# Tuning a minibinder against Immunity protein 8

The target was Immunity protein 8 from Streptomyces.

Target sequence: MILPLTHERAELVEVVRIGDPAGQLGSRGLSGEVVEVWVEDEAREALGLAAELPDSAKYRCFLPGWGIRAYDIDDPGPDPLFEVAFCFQCNGARIWGRDVPEELRRQDFDAQSPAGRELLRRFRACVAS

Starting binder sequence: QRSFSSPSTEEEKIERVFERYSRILMAVTGLSKEEAAQIMKDEFDSGGKVALARFAERFRNRVVQ

The two are predicted to dock like this:
Amino acid sequence: MILPLTHERAELVEVVRIGDPAGQLGSRGLSGEVVEVWVEDEAREALGLAAELPDSAKYRCFLPGWGIRAYDIDDPGPDPLFEVAFCFQCNGARIWGRDVPEELRRQDFDAQSPAGRELLRRFRACVAS
Amino acid sequence: QRSFSSPSTEEEKIERVFERYSRILMAVTGLSKEEAAQIMKDEFDSGGKVALARFAERFRNRVVQ
């Protein structure tokens, strides 16, 4: 999966649990509840896993359960560098952000890849208790 | 030297997160550093980094509107 170049500045990642997956298809941004905050190494590792996601044939659905908001931790502005919604069921992703090129906004990924399984495991760990 | 090159401790990471959200609160509300820090401390005590992030999301929506 190709992340926006701004991901190189991202040292803070908010993890979002998407409560209304069907509502994300036409959305102008990621919606849902923040359930975790990854900082420095954890943020970089998660973005690294996302960047390693292989391309795949996409199913027609888009029912994302998880997302991220990526921030430059040293820039106190309220807006993220970008946001991603991941549909691990449908092998599809959406990316939002002011500086996100159009060609990156809709991507497919192999959710069954090692990187896909690990990323989903980390997302699920955020709400496991 | 501006910082050591060793990995940040958990406490140092929390301080960076706290500072970020406090600066956002100051920028949106005009509160002093001390006032913003006290509000952020109360939020952090209630739910850690997640509570800070949820609190800050309210200001993201207000600034856009």

All structures and binding effects described here were computed, and none was measured in an experiment.

## Step 1: Y21F, R54Y and E57D

With Y21F, R54Y and E57D, predicted target engagement fell far below that of the starting binder, which remained the working design. Originally, binder Tyr21 hydrogen-bonded to target Glu14, while binder Arg54 and Glu57 formed salt bridges with target Glu33 and Arg69, respectively. The variant could not be placed reliably on the target. Losing a hydroxyl, removing a positive charge and shortening an acid could each have contributed.

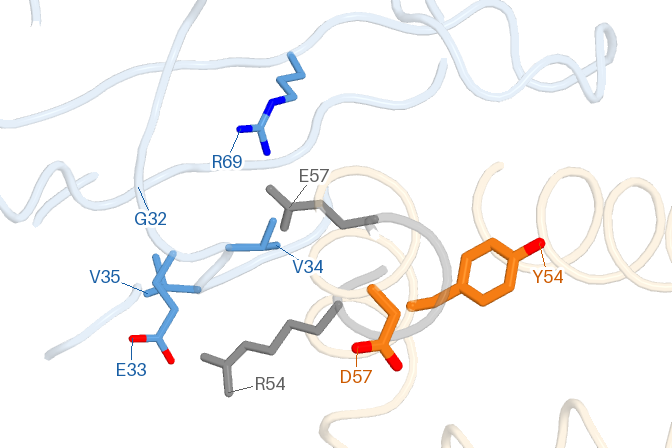
R54Y and E57D overlaid on the earlier pose, with old side chains in gray, new ones in orange and target residues, including Glu33, Val34 and Arg69, in blue. Here and below, any dashes link polar atoms that lie close in one sampled model; only those that persist from model to model count as bonds in the text.

## Step 2: K49H

The K49H binder was predicted to hold the target much more loosely. Lys49, in the binder's third helix, had rested against target Val37 and hydrogen-bonded to its backbone. Histidine kept only the packing. Its short, rigid ring may have fitted poorly, though the contacts did not fully explain so large a drop.

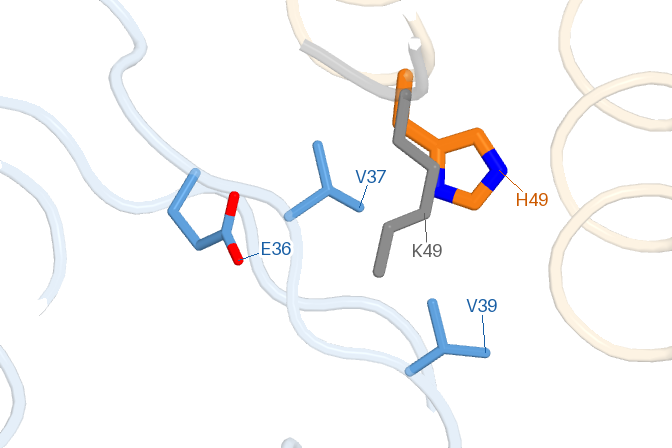
K49H beside target Glu36, Val37 and Val39.

## Step 3: I24Y, K49Y and A53T

After I24Y, K49Y and A53T, the computed affinity was far lower. Binder Tyr24 traded target Gly77 for Pro78, and binder Tyr49 reached target Val39 but lost the backbone bond to Val37. Binder Thr53 picked up target Val34, against which binder Arg54 stopped packing. The larger side chains may have crowded the fit, but their effects could not be separated.

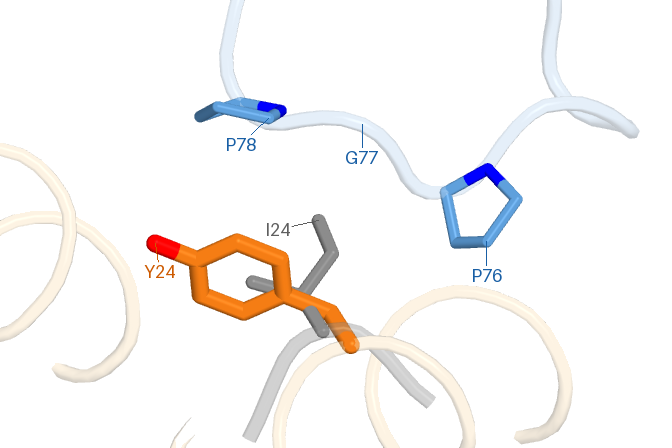
I24Y near target Pro76, Gly77 and Pro78.

## Step 4: K49I

K49I was expected to lower affinity for the target. Like histidine, isoleucine touched target Val37 without bonding to its backbone, yet its penalty was smaller. That suggested a role for side-chain shape: isoleucine branches close to the main chain and may have adapted less readily than flexible lysine.

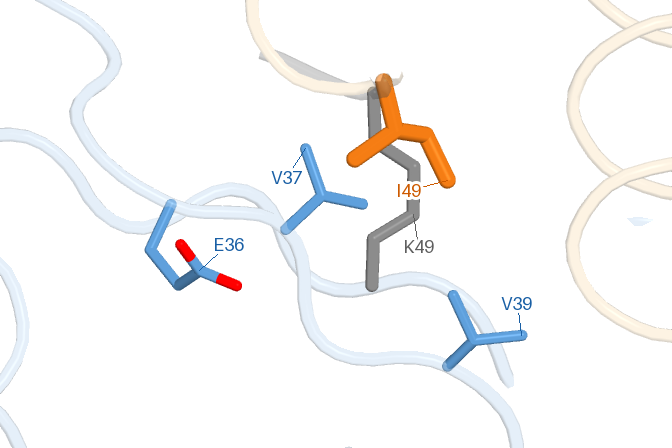
K49I with target Glu36, Val37 and Val39.

## Step 5: V17A, V50L and E57K

Together, V17A, V50L and E57K sharply reduced modeled engagement. Binder Ala17 only grazed target Val39, where valine had packed, and binder Leu50 contacted target Val34 and Val35 instead of Val35 and Glu36. Binder Lys57 exchanged the salt bridge with target Arg69 for a backbone hydrogen bond to target Gly32. Both thinner packing and the charge reversal were plausible causes.

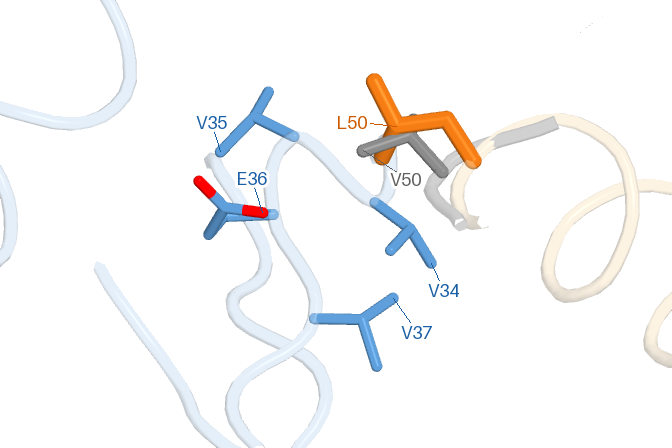
V50L along the target strand from Val34 to Val37.

## Step 6: R16F, K49Y and R54K

Carrying R16F, K49Y and R54K, the binder was predicted to bind far more weakly. Arg16, in its first helix, had formed salt bridges with target Glu11, Glu40 and Asp74, which phenylalanine cannot make. The other substitutions altered residues that had bonded to the target backbone. No dependable model of the complex emerged, so the new contacts were unknown.

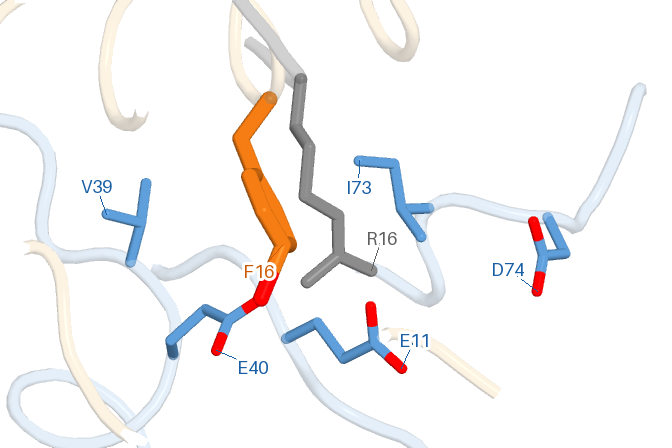
R16F among target Glu11, Glu40, Ile73 and Asp74.

## Step 7: R54E

After R54E, the estimated affinity was lower. Binder Arg54 had paired with target Glu33 and hydrogen-bonded to the backbone of target Val34. Glutamate retained only the packing against Val34. This acidic stretch of strand probably preferred a positive hydrogen-bond donor to another negative charge.

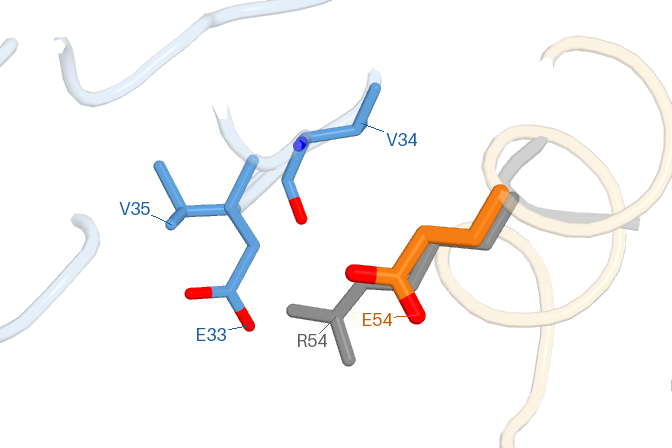
R54E next to target Glu33, Val34 and Val35.

## Step 8: R16W, V50A and R60E

R16W, V50A and R60E were expected to cut affinity severely, and the variant had no reliable position on the target. Besides removing binder Arg16, the set trimmed binder Val50, which had lain against target Val35 and Glu36. Reversing binder Arg60 might have eased repulsion from target Arg69, but it also ruled out the salt bridge with target Glu83.

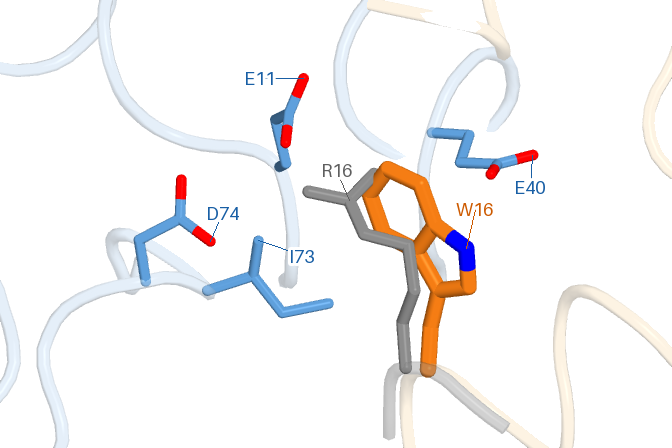
R16W with target Glu11, Glu40, Ile73 and Asp74.

## Step 9: S8N, R16Q and R60I

The combination of S8N, R16Q and R60I left predicted engagement far below the working design's. Ser8, in a binder loop, had hydrogen-bonded to target Glu40, and both arginines had paired with target acids. Neutral replacements plausibly weakened that attraction, but the modeled complex was too uncertain to show how.

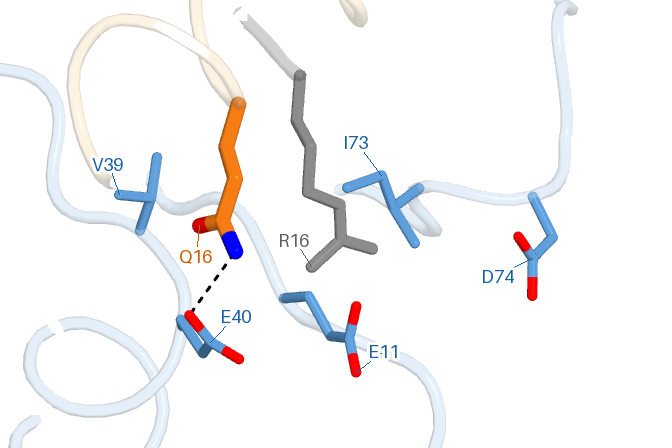
R16Q near target Glu11, Glu40, Ile73 and Asp74.

## Step 10: R16W

With R16W alone, modeled binding was much looser. Tryptophan still packed against target Glu40 and Ile73, and against Glu11 too, but the salt bridges disappeared. Nearby, binder Ser8 lost its bond to target Glu40, and binder Val17 left target Val39. Packing gained elsewhere apparently could not replace a positive charge within this acidic cluster.

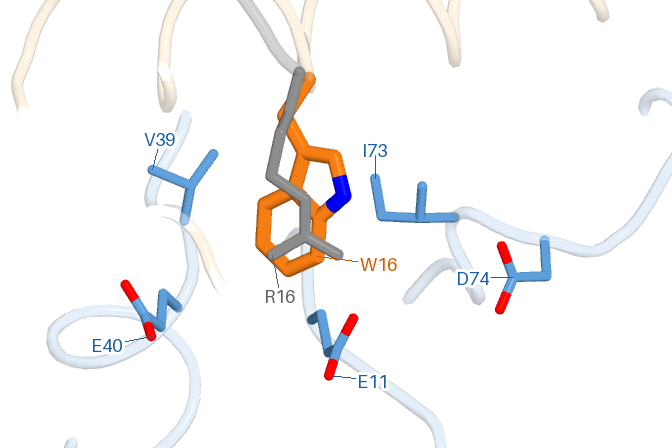
R16W beside target Glu11, Val39, Glu40, Ile73 and Asp74.

## Step 11: R16E, R54A and V64G

After R16E, R54A and V64G, computed affinity was much lower, with no trustworthy bound arrangement. Binder position 16 now carried the same charge as its former partners, and binder Ala54 could not pair with target Glu33. These seemed likelier causes than the loss of binder Val64, a loop residue without lasting target contact.

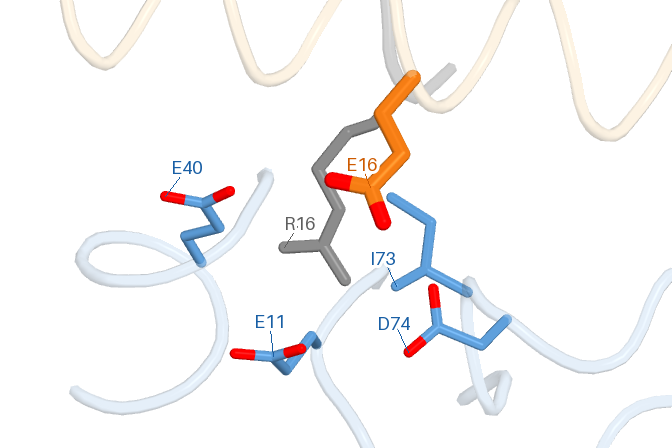
R16E overlaid on the earlier pose, with target Glu11, Glu40, Ile73 and Asp74.

## Step 12: I24L, A53E and E57S

I24L, A53E and E57S were expected to lower affinity greatly. Binder Leu24 merely brushed the target loop where isoleucine had packed, and binder Ser57 lost the salt bridge with target Arg69. Binder Ala53 had sat against target Glu14, whereas glutamate only skimmed target Val37, perhaps turned away by the like charge.

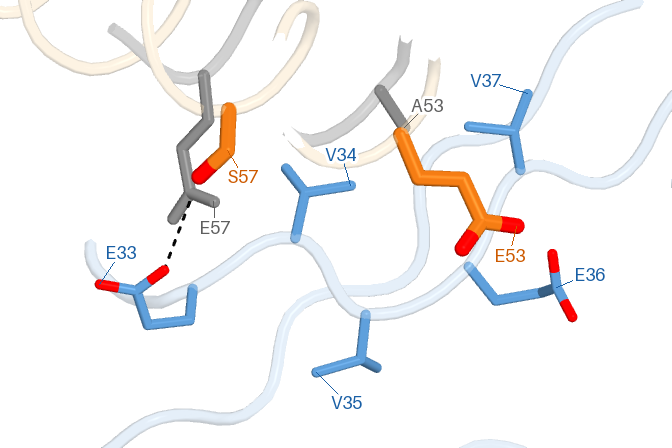
A53E and E57S beside target Glu33 through Val37, with the old binder overlaid on the new pose.

## Step 13: K13W

K13W reduced predicted engagement relative to the working design. Tryptophan kept lysine's packing against target Val39 and Glu40, reached Glu11 and Ile73, and hydrogen-bonded to Glu40. However, binder Arg16 lost its salt bridge with that same glutamate, and binder Val17 lost target Val39. The bulky ring seemed to have gained its contacts at its neighbors' expense.

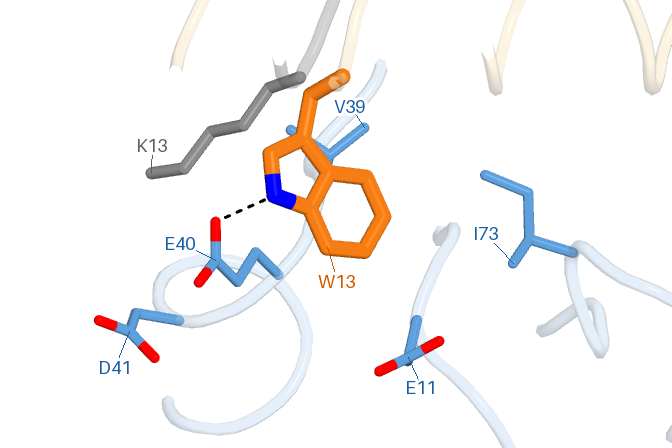
K13W among target Glu11, Val39, Glu40 and Ile73.

## Step 14: R20F

The R20F binder was predicted to bind more tightly and became the working design. Arg20, in the first helix, had lain against target Tyr71, Ile73 and Pro76 while bonding to the backbone of Asp72, Asp75 and Gly77. Phenylalanine gave up those bonds, kept the packing and added target Leu12, which binder Tyr21 now touched as well. This largely hydrophobic patch probably suited an aromatic ring better than a charged group, which is costly to remove from water.

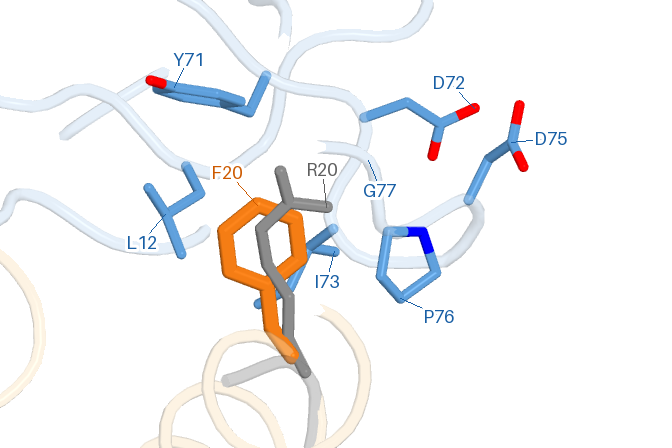
R20F with target Leu12, Tyr71, Ile73 and Pro76.

## Step 15: F20L

After F20L, the estimated affinity was far lower, so Phe20 stayed. Leucine touched target Leu12, Tyr71 and Ile73 but missed Pro76. Binder Ile24 also lost that proline, and binder Arg16 parted from target Glu40. Hydrophobicity alone appeared insufficient, and spanning the patch may have required the ring's broad face.

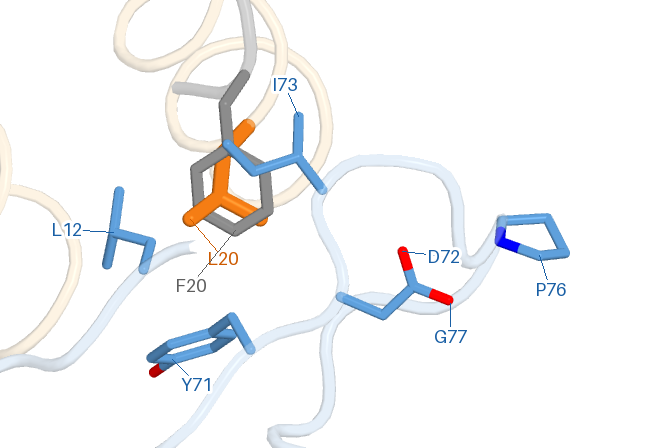
F20L near target Leu12, Tyr71, Ile73 and Pro76.

## Step 16: K49M

K49M was expected to leave affinity about the same and was not carried forward. Methionine lost the backbone bond to target Val37 but packed against both Val37 and Val39. The bond therefore looked dispensable, at least with binder Phe20 present and a flexible, nonpolar chain covering the valines.

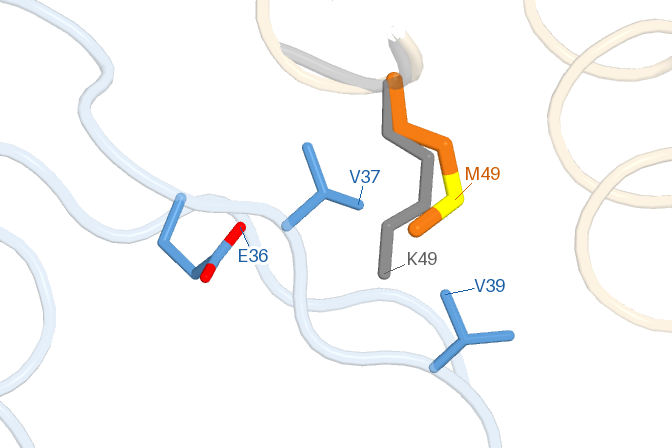
K49M beside target Glu36, Val37 and Val39.

## Step 17: I24T, A27M and K49L

I24T, A27M and K49L improved modeled engagement, and all three entered the working design. Binder Thr24 gave up isoleucine's contact with target Pro76, but hydrogen-bonded to the Gly77 backbone and packed against Gly77 and Pro78. Binder Met27 covered target Pro76 and Gly77, where alanine had made no lasting contact, and binder Val28 gained target Pro78. Binder Leu49 kept only the packing against target Val37. Fuller coverage of the proline-containing loop was a plausible explanation, though no substitution was tested alone.

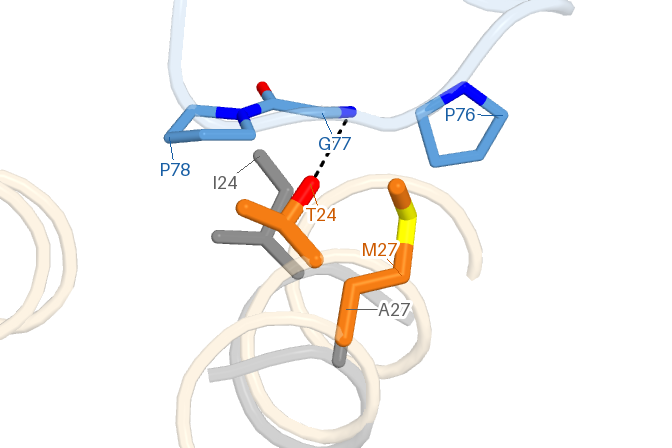
I24T and A27M at target Pro76, Gly77 and Pro78.

## Step 18: R23V, V50A and E57L

With R23V, V50A and E57L, predicted binding was much looser, and the set was dropped. Binder Val23 kept arginine's contact with target Pro76, but binder Ala50 only skimmed the strand that valine had packed against. Binder Leu57 lost the salt bridge with target Arg69, and binder Thr24 slipped off target Pro78. A weaker hold by the third helix may have contributed.

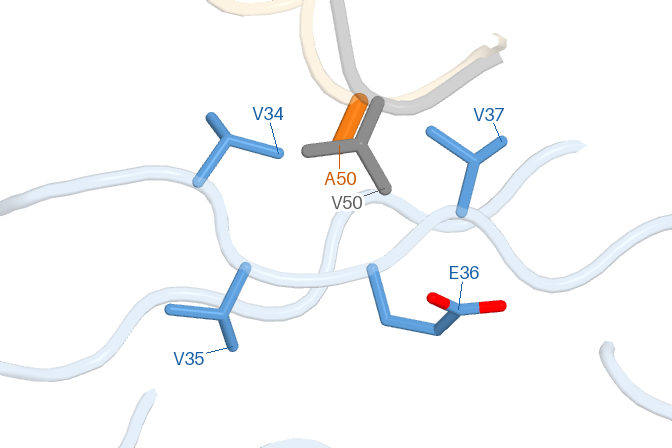
V50A along target Val34, Val35, Glu36 and Val37.

## The resulting design

The best design by predicted binding came from step 17 and carried R20F, I24T, A27M and K49L, with a confidently modeled interface.

Final binder sequence: QRSFSSPSTEEEKIERVFEFYSRTLMMVTGLSKEEAAQIMKDEFDSGGLVALARFAERFRNRVVQ

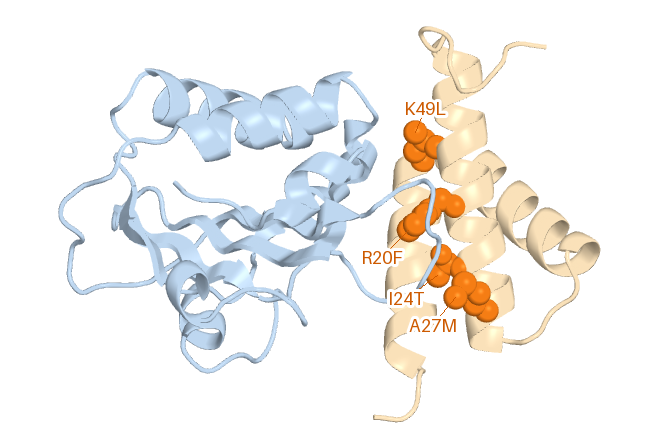
The final complex, with the target in pale blue, the binder in pale orange and the side chains changed from the start as orange spheres.

## What this target wants from a binder

The predictions favored hydrophobic packing flanked by matched charges. On the binder's first helix, that meant Arg16 facing target Glu11, Glu40 and Asp74, and aromatic Phe20 across target Leu12, Tyr71, Ile73 and Pro76. A small hydrogen-bonding residue at binder position 24 and a long nonpolar one at 27 appeared to suit the target's Pro76 to Pro78 loop, although they were only assessed together with K49L.

On the third helix, the models favored Arg54 opposite target Glu33. Binder position 49 accepted lysine, methionine or, in combination, leucine, while histidine and isoleucine fared worse in the starting design. Evidence for keeping binder Val17, Tyr21, Val50, a small Ala53 and an acidic Glu57 was less direct, since each changed only alongside other residues.

The predictions argued against stripping positive charge from binder positions 16 and 54, shrinking the ring at 20 to leucine, or placing a bulky tryptophan at 13. New contacts seemed most useful when they left the existing salt bridges in place.